How does a binder grip a surface where greasy side chains lie beside groups that need hydrogen bonds? This site on an HPr-rel-A system PqqD family protein from Bacteroidota combines aromatic and hydroxyl-bearing strands, polar loops and a largely hydrophobic helical patch. Our binder is a nanobody. All structures and outcomes here come from computation, not experiment.

Target: MMNINRNIAISDTGFVFDPSSGDSYSLNPVGTEIIQLLKKQKTIEEIQVEIVSKYEVDDVQLEKDIIDFILTLEQYNLIENNE

Starting nanobody: QVQLVESGGGLVQPGGSLRLSCAASGFTSGIQAMAWFRQAPGKEREGVSWLYLGDGFTTYVDSVKDRFTISRHNANNTVYLQMNMLKPEDTAIYYCAALVPVSDGFISPFEYYWGQGTQVTVSS

Modelled complex:
Amino acid sequence: MMNINRNIAISDTGFVFDPSSGDSYSLNPVGTEIIQLLKKQKTIEEIQVEIVSKYEVDDVQLEKDIIDFILTLEQYNLIENNE
Amino acid sequence: QVQLVESGGGLVQPGGSLRLSCAASGFTSGIQAMAWFRQAPGKEREGVSWLYLGDGFTTYVDSVKDRFTISRHNANNTVYLQMNMLKPEDTAIYYCAALVPVSDGFISPFEYYWGQGTQVTVSS
């Protein structure tokens, strides 16, 4: 189970701030929506279904992009993969 | 590319107030956030306050919360830091920063553009 770290501040429109490191990040609109779905404990498959229905994007490429996004979030220490 | 000019620093007694200004000019497209940082003698530069231009979201480091307010003037790319109840530990050079995403992917770090700094000294 993946969780956004509790200390991370996220604005509704795509500003991310990590007070422990002082790092900040920008999310584009799709990234912002994916973050909100992760906060609701959605699986990658559920996220893909919701994003494809809303943005009319190629679902094969989107799956790869979501996986890459999640790996980037882990690399930035913005999420934890708790089992 | 973007130029930032801070002003409003000075010498003030403990408990006093100052208002810093930051005017952004030049090529300002792509700026998504403005921030204030400070650097005290012998210390690393630290963030103080952030303003996200997209929705007006603001945040502050805990040590200044409830004393400092970041704001902007709608029409002129000017950001302010109102500093109240100043303490000697607030003594620092204060820098304005403009934050531009490095990329347009789902998530991106910011590139920082800095002003020259303005000195704030809080001393009795």

Numbering runs sequentially along each chain, not by an antibody scheme. Every mutation is in the binder.

## Gly54Pro

Q: What does Gly54Pro do in CDR2?

A: It is predicted to stabilize the complex and is carried forward. Both residues only graze target Thr13, so contacts do not explain the gain. Proline may help by restricting a loop that glycine leaves flexible.

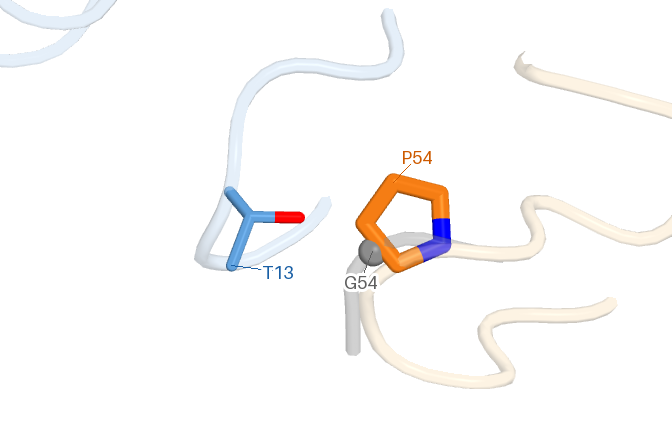
Gly54Pro beside target Thr13, with the old residue gray, the new orange and the target blue. These views use one predicted model apiece and draw its polar contacts as dashes; the description keeps to bonds found in a majority of the models.

## Phe110Leu

Q: How does Phe110Leu fare in CDR3?

A: This mutant is predicted to destabilize the complex greatly. Leucine still meets target Phe15, Ser24, Tyr25 and Ser26, and adds a backbone hydrogen bond with Ser24. However, binder Gln32 and Asp55 lose hydrogen bonds, suggesting that the flat ring helps seat the other loops.

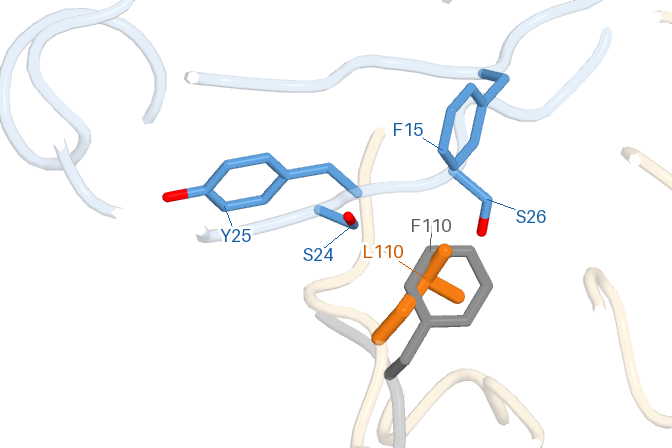
Phe110Leu with target Phe15, Ser24, Tyr25 and Ser26.

## Ser108Gly

Q: What happens when Ser108Gly removes a CDR3 side chain?

A: The change is predicted to destabilize the complex. The backbone hydrogen bond with target Ser26 survives, so the cost may lie in glycine's extra flexibility.

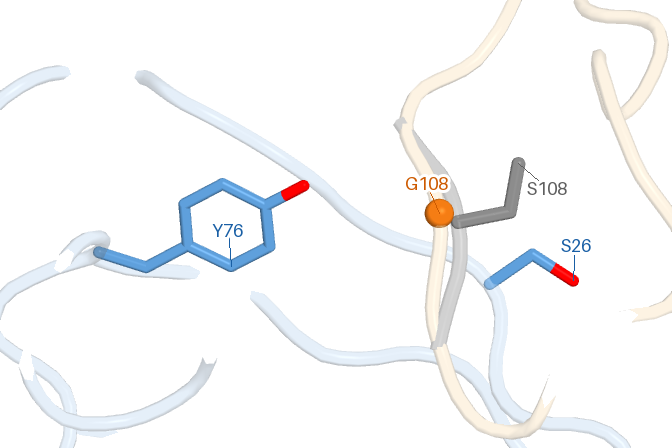
Ser108Gly with target Ser26 and Tyr76.

## Phe110Asn

Q: What about a polar amide, through Phe110Asn?

A: Strong destabilization is predicted. Asparagine hydrogen-bonds to target Ser24 and Ser26 but gives up target Phe15, while binder Gln32 and Asp55 again lose hydrogen bonds. The new polar contacts apparently cannot replace the ring's packing.

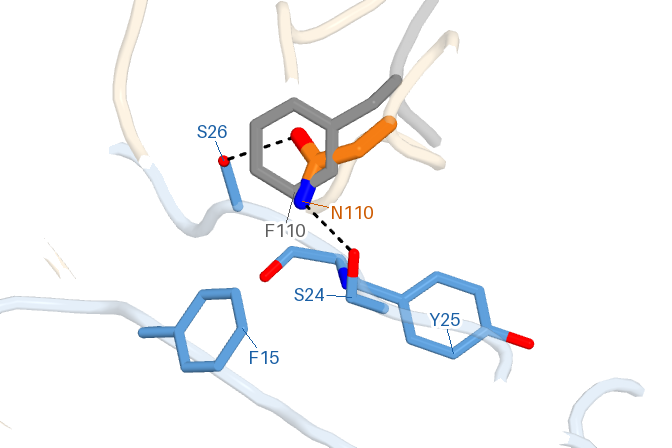
Phe110Asn with target Phe15, Ser24, Tyr25 and Ser26.

## Phe110Ile

Q: And a branched hydrophobic side chain, through Phe110Ile?

A: It too is predicted to destabilize the complex greatly. Isoleucine keeps phenylalanine's partners, but binder Trp50 loses target Phe15, and binder Tyr52 stops packing against target Thr13 and Gly14. Shape seems to matter beyond greasiness.

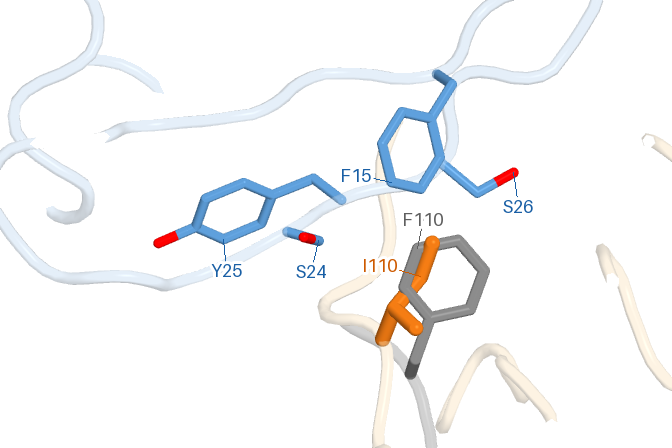
Phe110Ile with target Phe15, Ser24, Tyr25 and Ser26.

## Asp55Asn, Phe57Leu, Gly105Ser

Q: What comes of Asp55Asn and Phe57Leu in CDR2, plus Gly105Ser in CDR3?

A: Together they are predicted to destabilize the complex severely. Asparagine loses aspartate's hydrogen bonds to target Ser11, Asp12 and Thr13. Leucine merely brushes target Ser11 and Phe15, where phenylalanine packed, while serine keeps the backbone bond to target Asn28. The CDR2 losses look responsible, though no mutation is isolated.

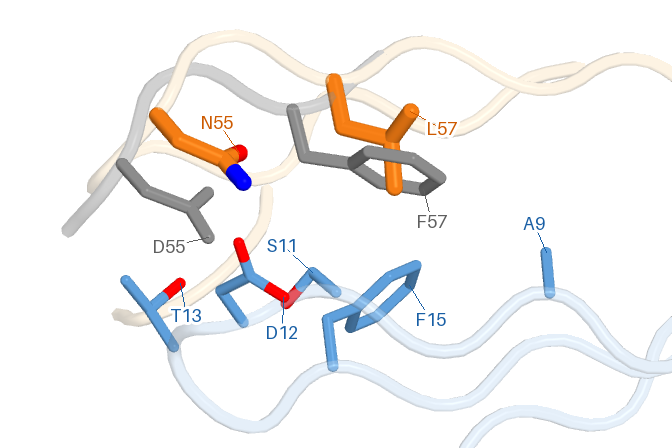
Asp55Asn and Phe57Leu with target Ala9, Ser11, Asp12, Thr13 and Phe15.

## Tyr52Val

Q: How does the complex respond to Tyr52Val in CDR2?

A: The mutation is predicted to stabilize it, and joins Pro54 in the best design so far. Valine keeps target Phe15 but gives up tyrosine's contacts with target Thr13 and Gly14, including a hydrogen bond. Binder Ala33, Pro54 and Asp55 now rest against target Phe15, Thr13 and Asp12, respectively. Perhaps the smaller side chain lets its neighbors settle closer.

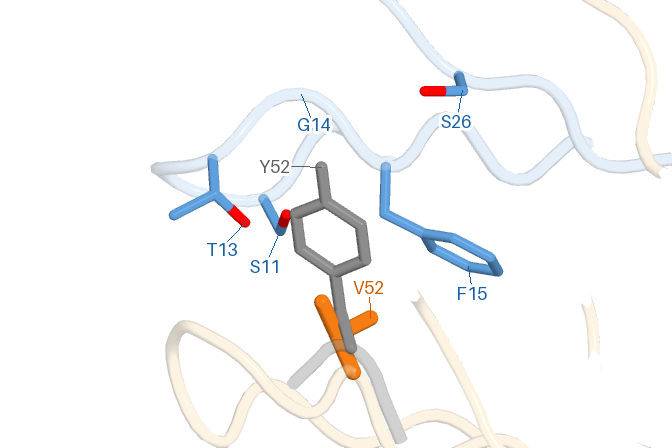
Tyr52Val with target Ser11, Thr13, Gly14, Phe15 and Ser26.

## Trp50Ile

Q: What if Trp50Ile shrinks another CDR2 aromatic?

A: That is predicted to destabilize the complex sharply. Isoleucine still touches target Phe15 and Phe17, but probably covers them less fully than the broad indole. Binder Phe57 also loses target Phe15.

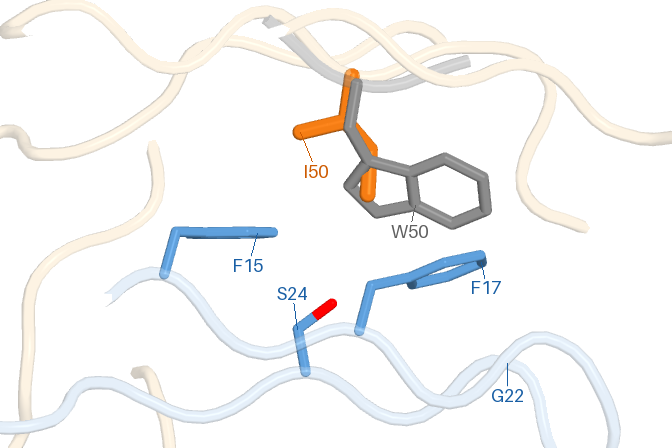
Trp50Ile with target Phe15, Phe17, Gly22 and Ser24.

## Phe106Glu

Q: What does Phe106Glu do in CDR3?

A: Destabilization is the predicted result. The backbone bond with target Asn28 holds, as does packing against target Gly31 and Phe69, but target Val30, Ile34 and Asp65 drop out of contact. A carboxylate probably suits this greasy patch poorly, especially near an aspartate.

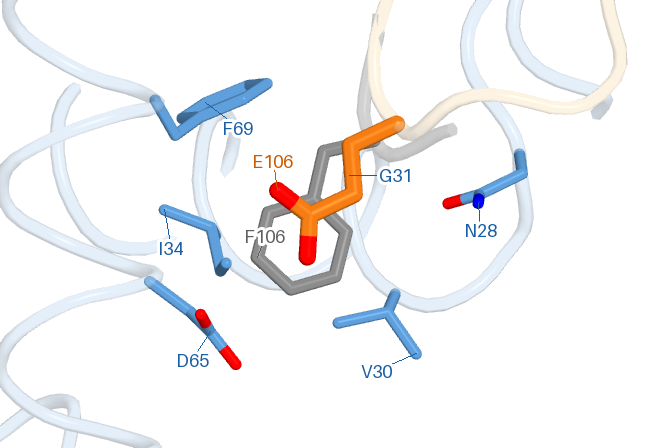
Phe106Glu with target Asn28, Val30, Gly31, Ile34, Asp65 and Phe69.

## Val52Tyr, Asp55Ser, Pro101Asn

Q: How do Val52Tyr, Asp55Ser and the CDR3 mutation Pro101Asn act together?

A: They are predicted to destabilize the complex greatly. The old residues met target Phe15, the Ser11 to Thr13 stretch and Ser26, respectively. The mutant cannot be placed reliably, so its contacts offer no explanation.

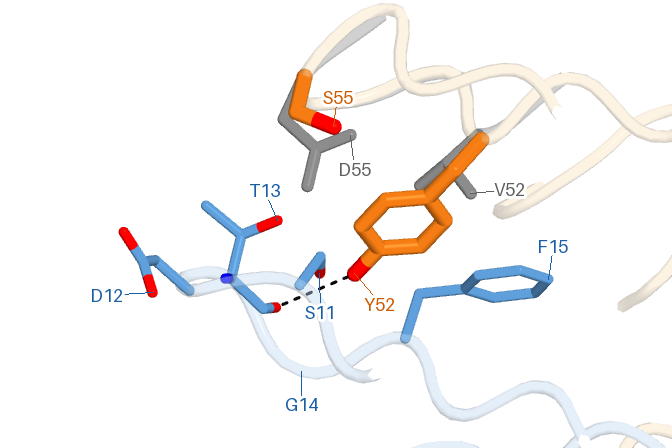
Val52Tyr and Asp55Ser with target Ser11, Asp12, Thr13, Gly14 and Phe15.

## Phe57Leu, Ser108Val, Phe110Tyr

Q: What should we expect from Phe57Leu, Ser108Val and Phe110Tyr?

A: The prediction is a heavily destabilized complex. Leucine keeps target Ser11 but loses Phe15, and valine preserves the backbone bond with target Ser26. Tyrosine retains the ring's packing and adds a hydrogen bond to the backbone of target Tyr25, yet binder Asp104 loses its bond to target Asn28. No single mutation can be blamed.

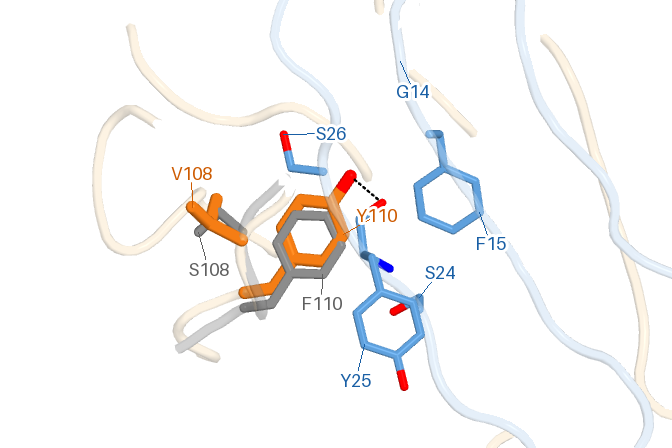
Phe110Tyr and Ser108Val with target Gly14, Phe15, Ser24, Tyr25 and Ser26.

## Pro54Val, Asp55Ala, Phe110Leu

Q: Where do Pro54Val, Asp55Ala and Phe110Leu lead?

A: This set is predicted to destabilize the complex strongly. Valine loses proline's contact with target Thr13, and alanine cannot supply aspartate's hydrogen bonds. Leucine keeps the ring's partners but was already very costly alone, so the others' share is unclear.

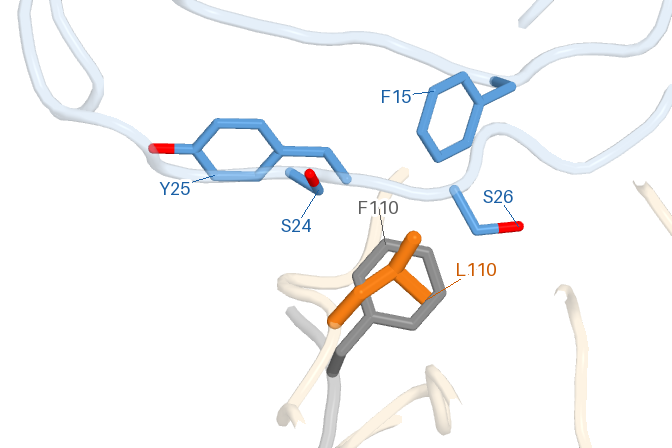
Phe110Leu with target Phe15, Ser24, Tyr25 and Ser26.

## Leu99Ser

Q: What is the effect of Leu99Ser in CDR3?

A: It is predicted to destabilize the complex greatly. Leucine only skims target Phe15 and Ser24, and serine makes no lasting contact. However, binder Pro101 loses target Ser26 and binder Asp104 loses target Asn28, so leucine may support the loop's shape.

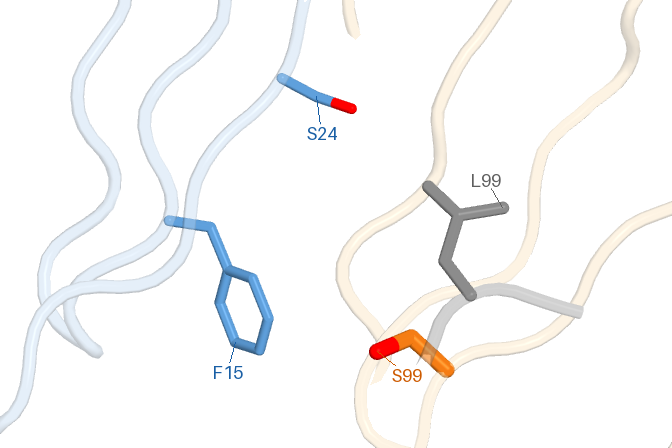
Leu99Ser with target Phe15 and Ser24.

## Pro54Ser

Q: How does Pro54Ser compare with the best design so far?

A: Predicted stability is essentially unchanged, and proline stays. Serine keeps the packing against target Thr13 and adds a hydrogen bond to it, perhaps offsetting lost rigidity.

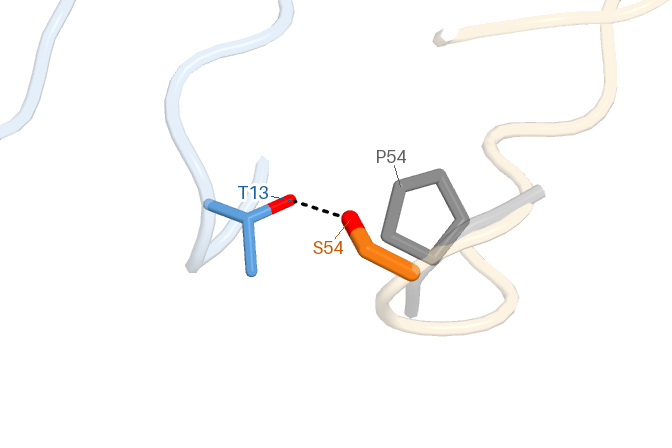
Pro54Ser with target Thr13.

## Val52Tyr, Asp104Glu, Phe106Leu

Q: What follows from Val52Tyr, Asp104Glu and Phe106Leu?

A: The combination is predicted to destabilize the complex. Tyrosine regains its old contacts, while binder Ala33 and Pro54 lose theirs. Glutamate keeps the backbone bond to target Asn28, and leucine falls short of target Ile34. Either crowding in CDR2 or thinner packing in CDR3 could contribute.

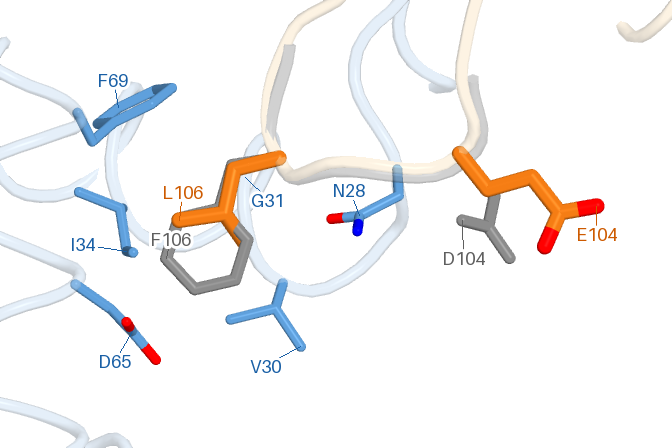
Phe106Leu and Asp104Glu with target Asn28, Val30, Gly31, Ile34, Asp65 and Phe69.

## Asp55Tyr

Q: What happens with Asp55Tyr alone?

A: A large destabilization is predicted. Aspartate hydrogen-bonds to the hydroxyls of target Ser11 and Thr13 and the backbone of target Asp12 and Thr13, whereas tyrosine finds no steady partner. This cluster of donors seems to suit a compact carboxylate.

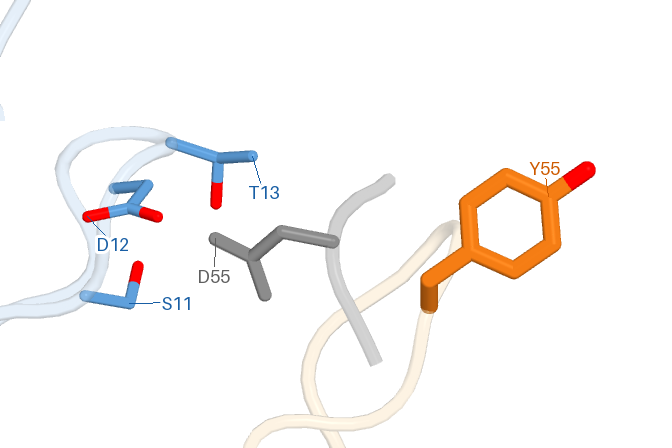
Asp55Tyr with target Ser11, Asp12 and Thr13.

## Gln32Glu, Thr59Leu, Gly105Ser

Q: What about Gln32Glu, Thr59Leu and Gly105Ser, one in each CDR?

A: They are predicted to stabilize the complex, and all are kept. Glutamate retains the hydrogen bond to target Ser26, and serine the backbone bond to target Asn28. Leucine reaches target Phe15 as well as Phe17. Binder Leu99 also gains contact with target Phe15, while binder Phe57 loses it. Better hydrophobic coverage is plausible, but the credit belongs to the set.

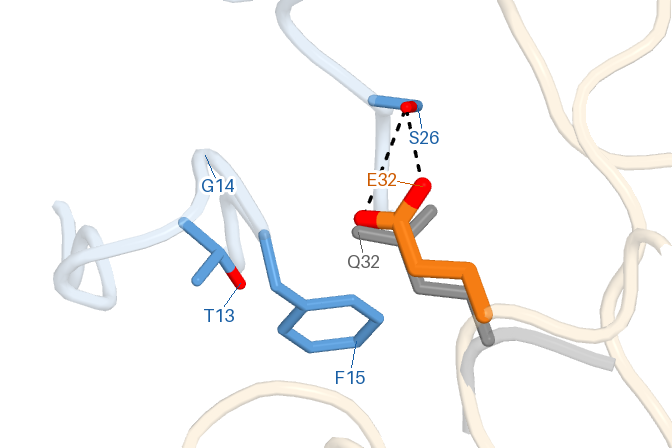
Gln32Glu with target Thr13, Gly14, Phe15 and Ser26.

## What this target wants

The best design carries Gln32Glu, Tyr52Val, Gly54Pro, Thr59Leu and Gly105Ser. Its complex is confidently modelled and predicted to be far more stable than the starting one.

Final nanobody: QVQLVESGGGLVQPGGSLRLSCAASGFTSGIEAMAWFRQAPGKEREGVSWLVLPDGFTLYVDSVKDRFTISRHNANNTVYLQMNMLKPEDTAIYYCAALVPVSDSFISPFEYYWGQGTQVTVSS

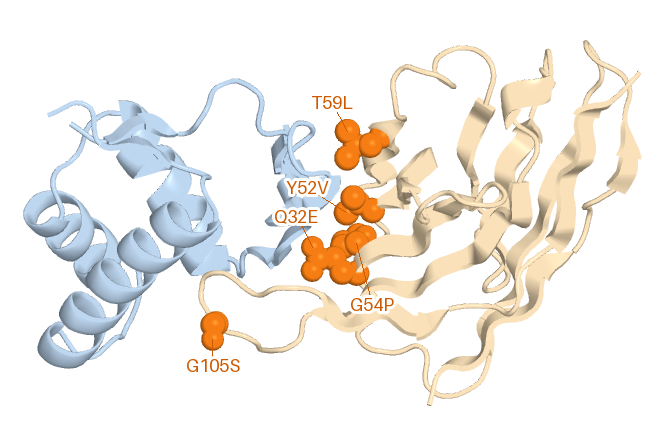
The final complex, with the target pale blue, the binder pale orange and side chains that differ from the start as orange spheres.

The predictions favor broad rings against the target's strands: binder Trp50 over target Phe15 and Phe17, and binder Phe110 across target Phe15 and Ser24 to Ser26. Around these rings they favor compact Val52, hydrophobic Leu99 and possibly Leu59. Binder Phe106 and the untested Ile107 cover the helical patch.

For polar contacts, they favor binder Asp55 against target Ser11 to Thr13, with proline or serine at binder position 54, and a CDR3 backbone bonded to target Ser26 and Asn28. In the binder, they argue against aliphatic or amide replacements for Phe110, isoleucine at 50, a bulky ring at 55, serine at 99, a negative charge at 106 and glycine at 108.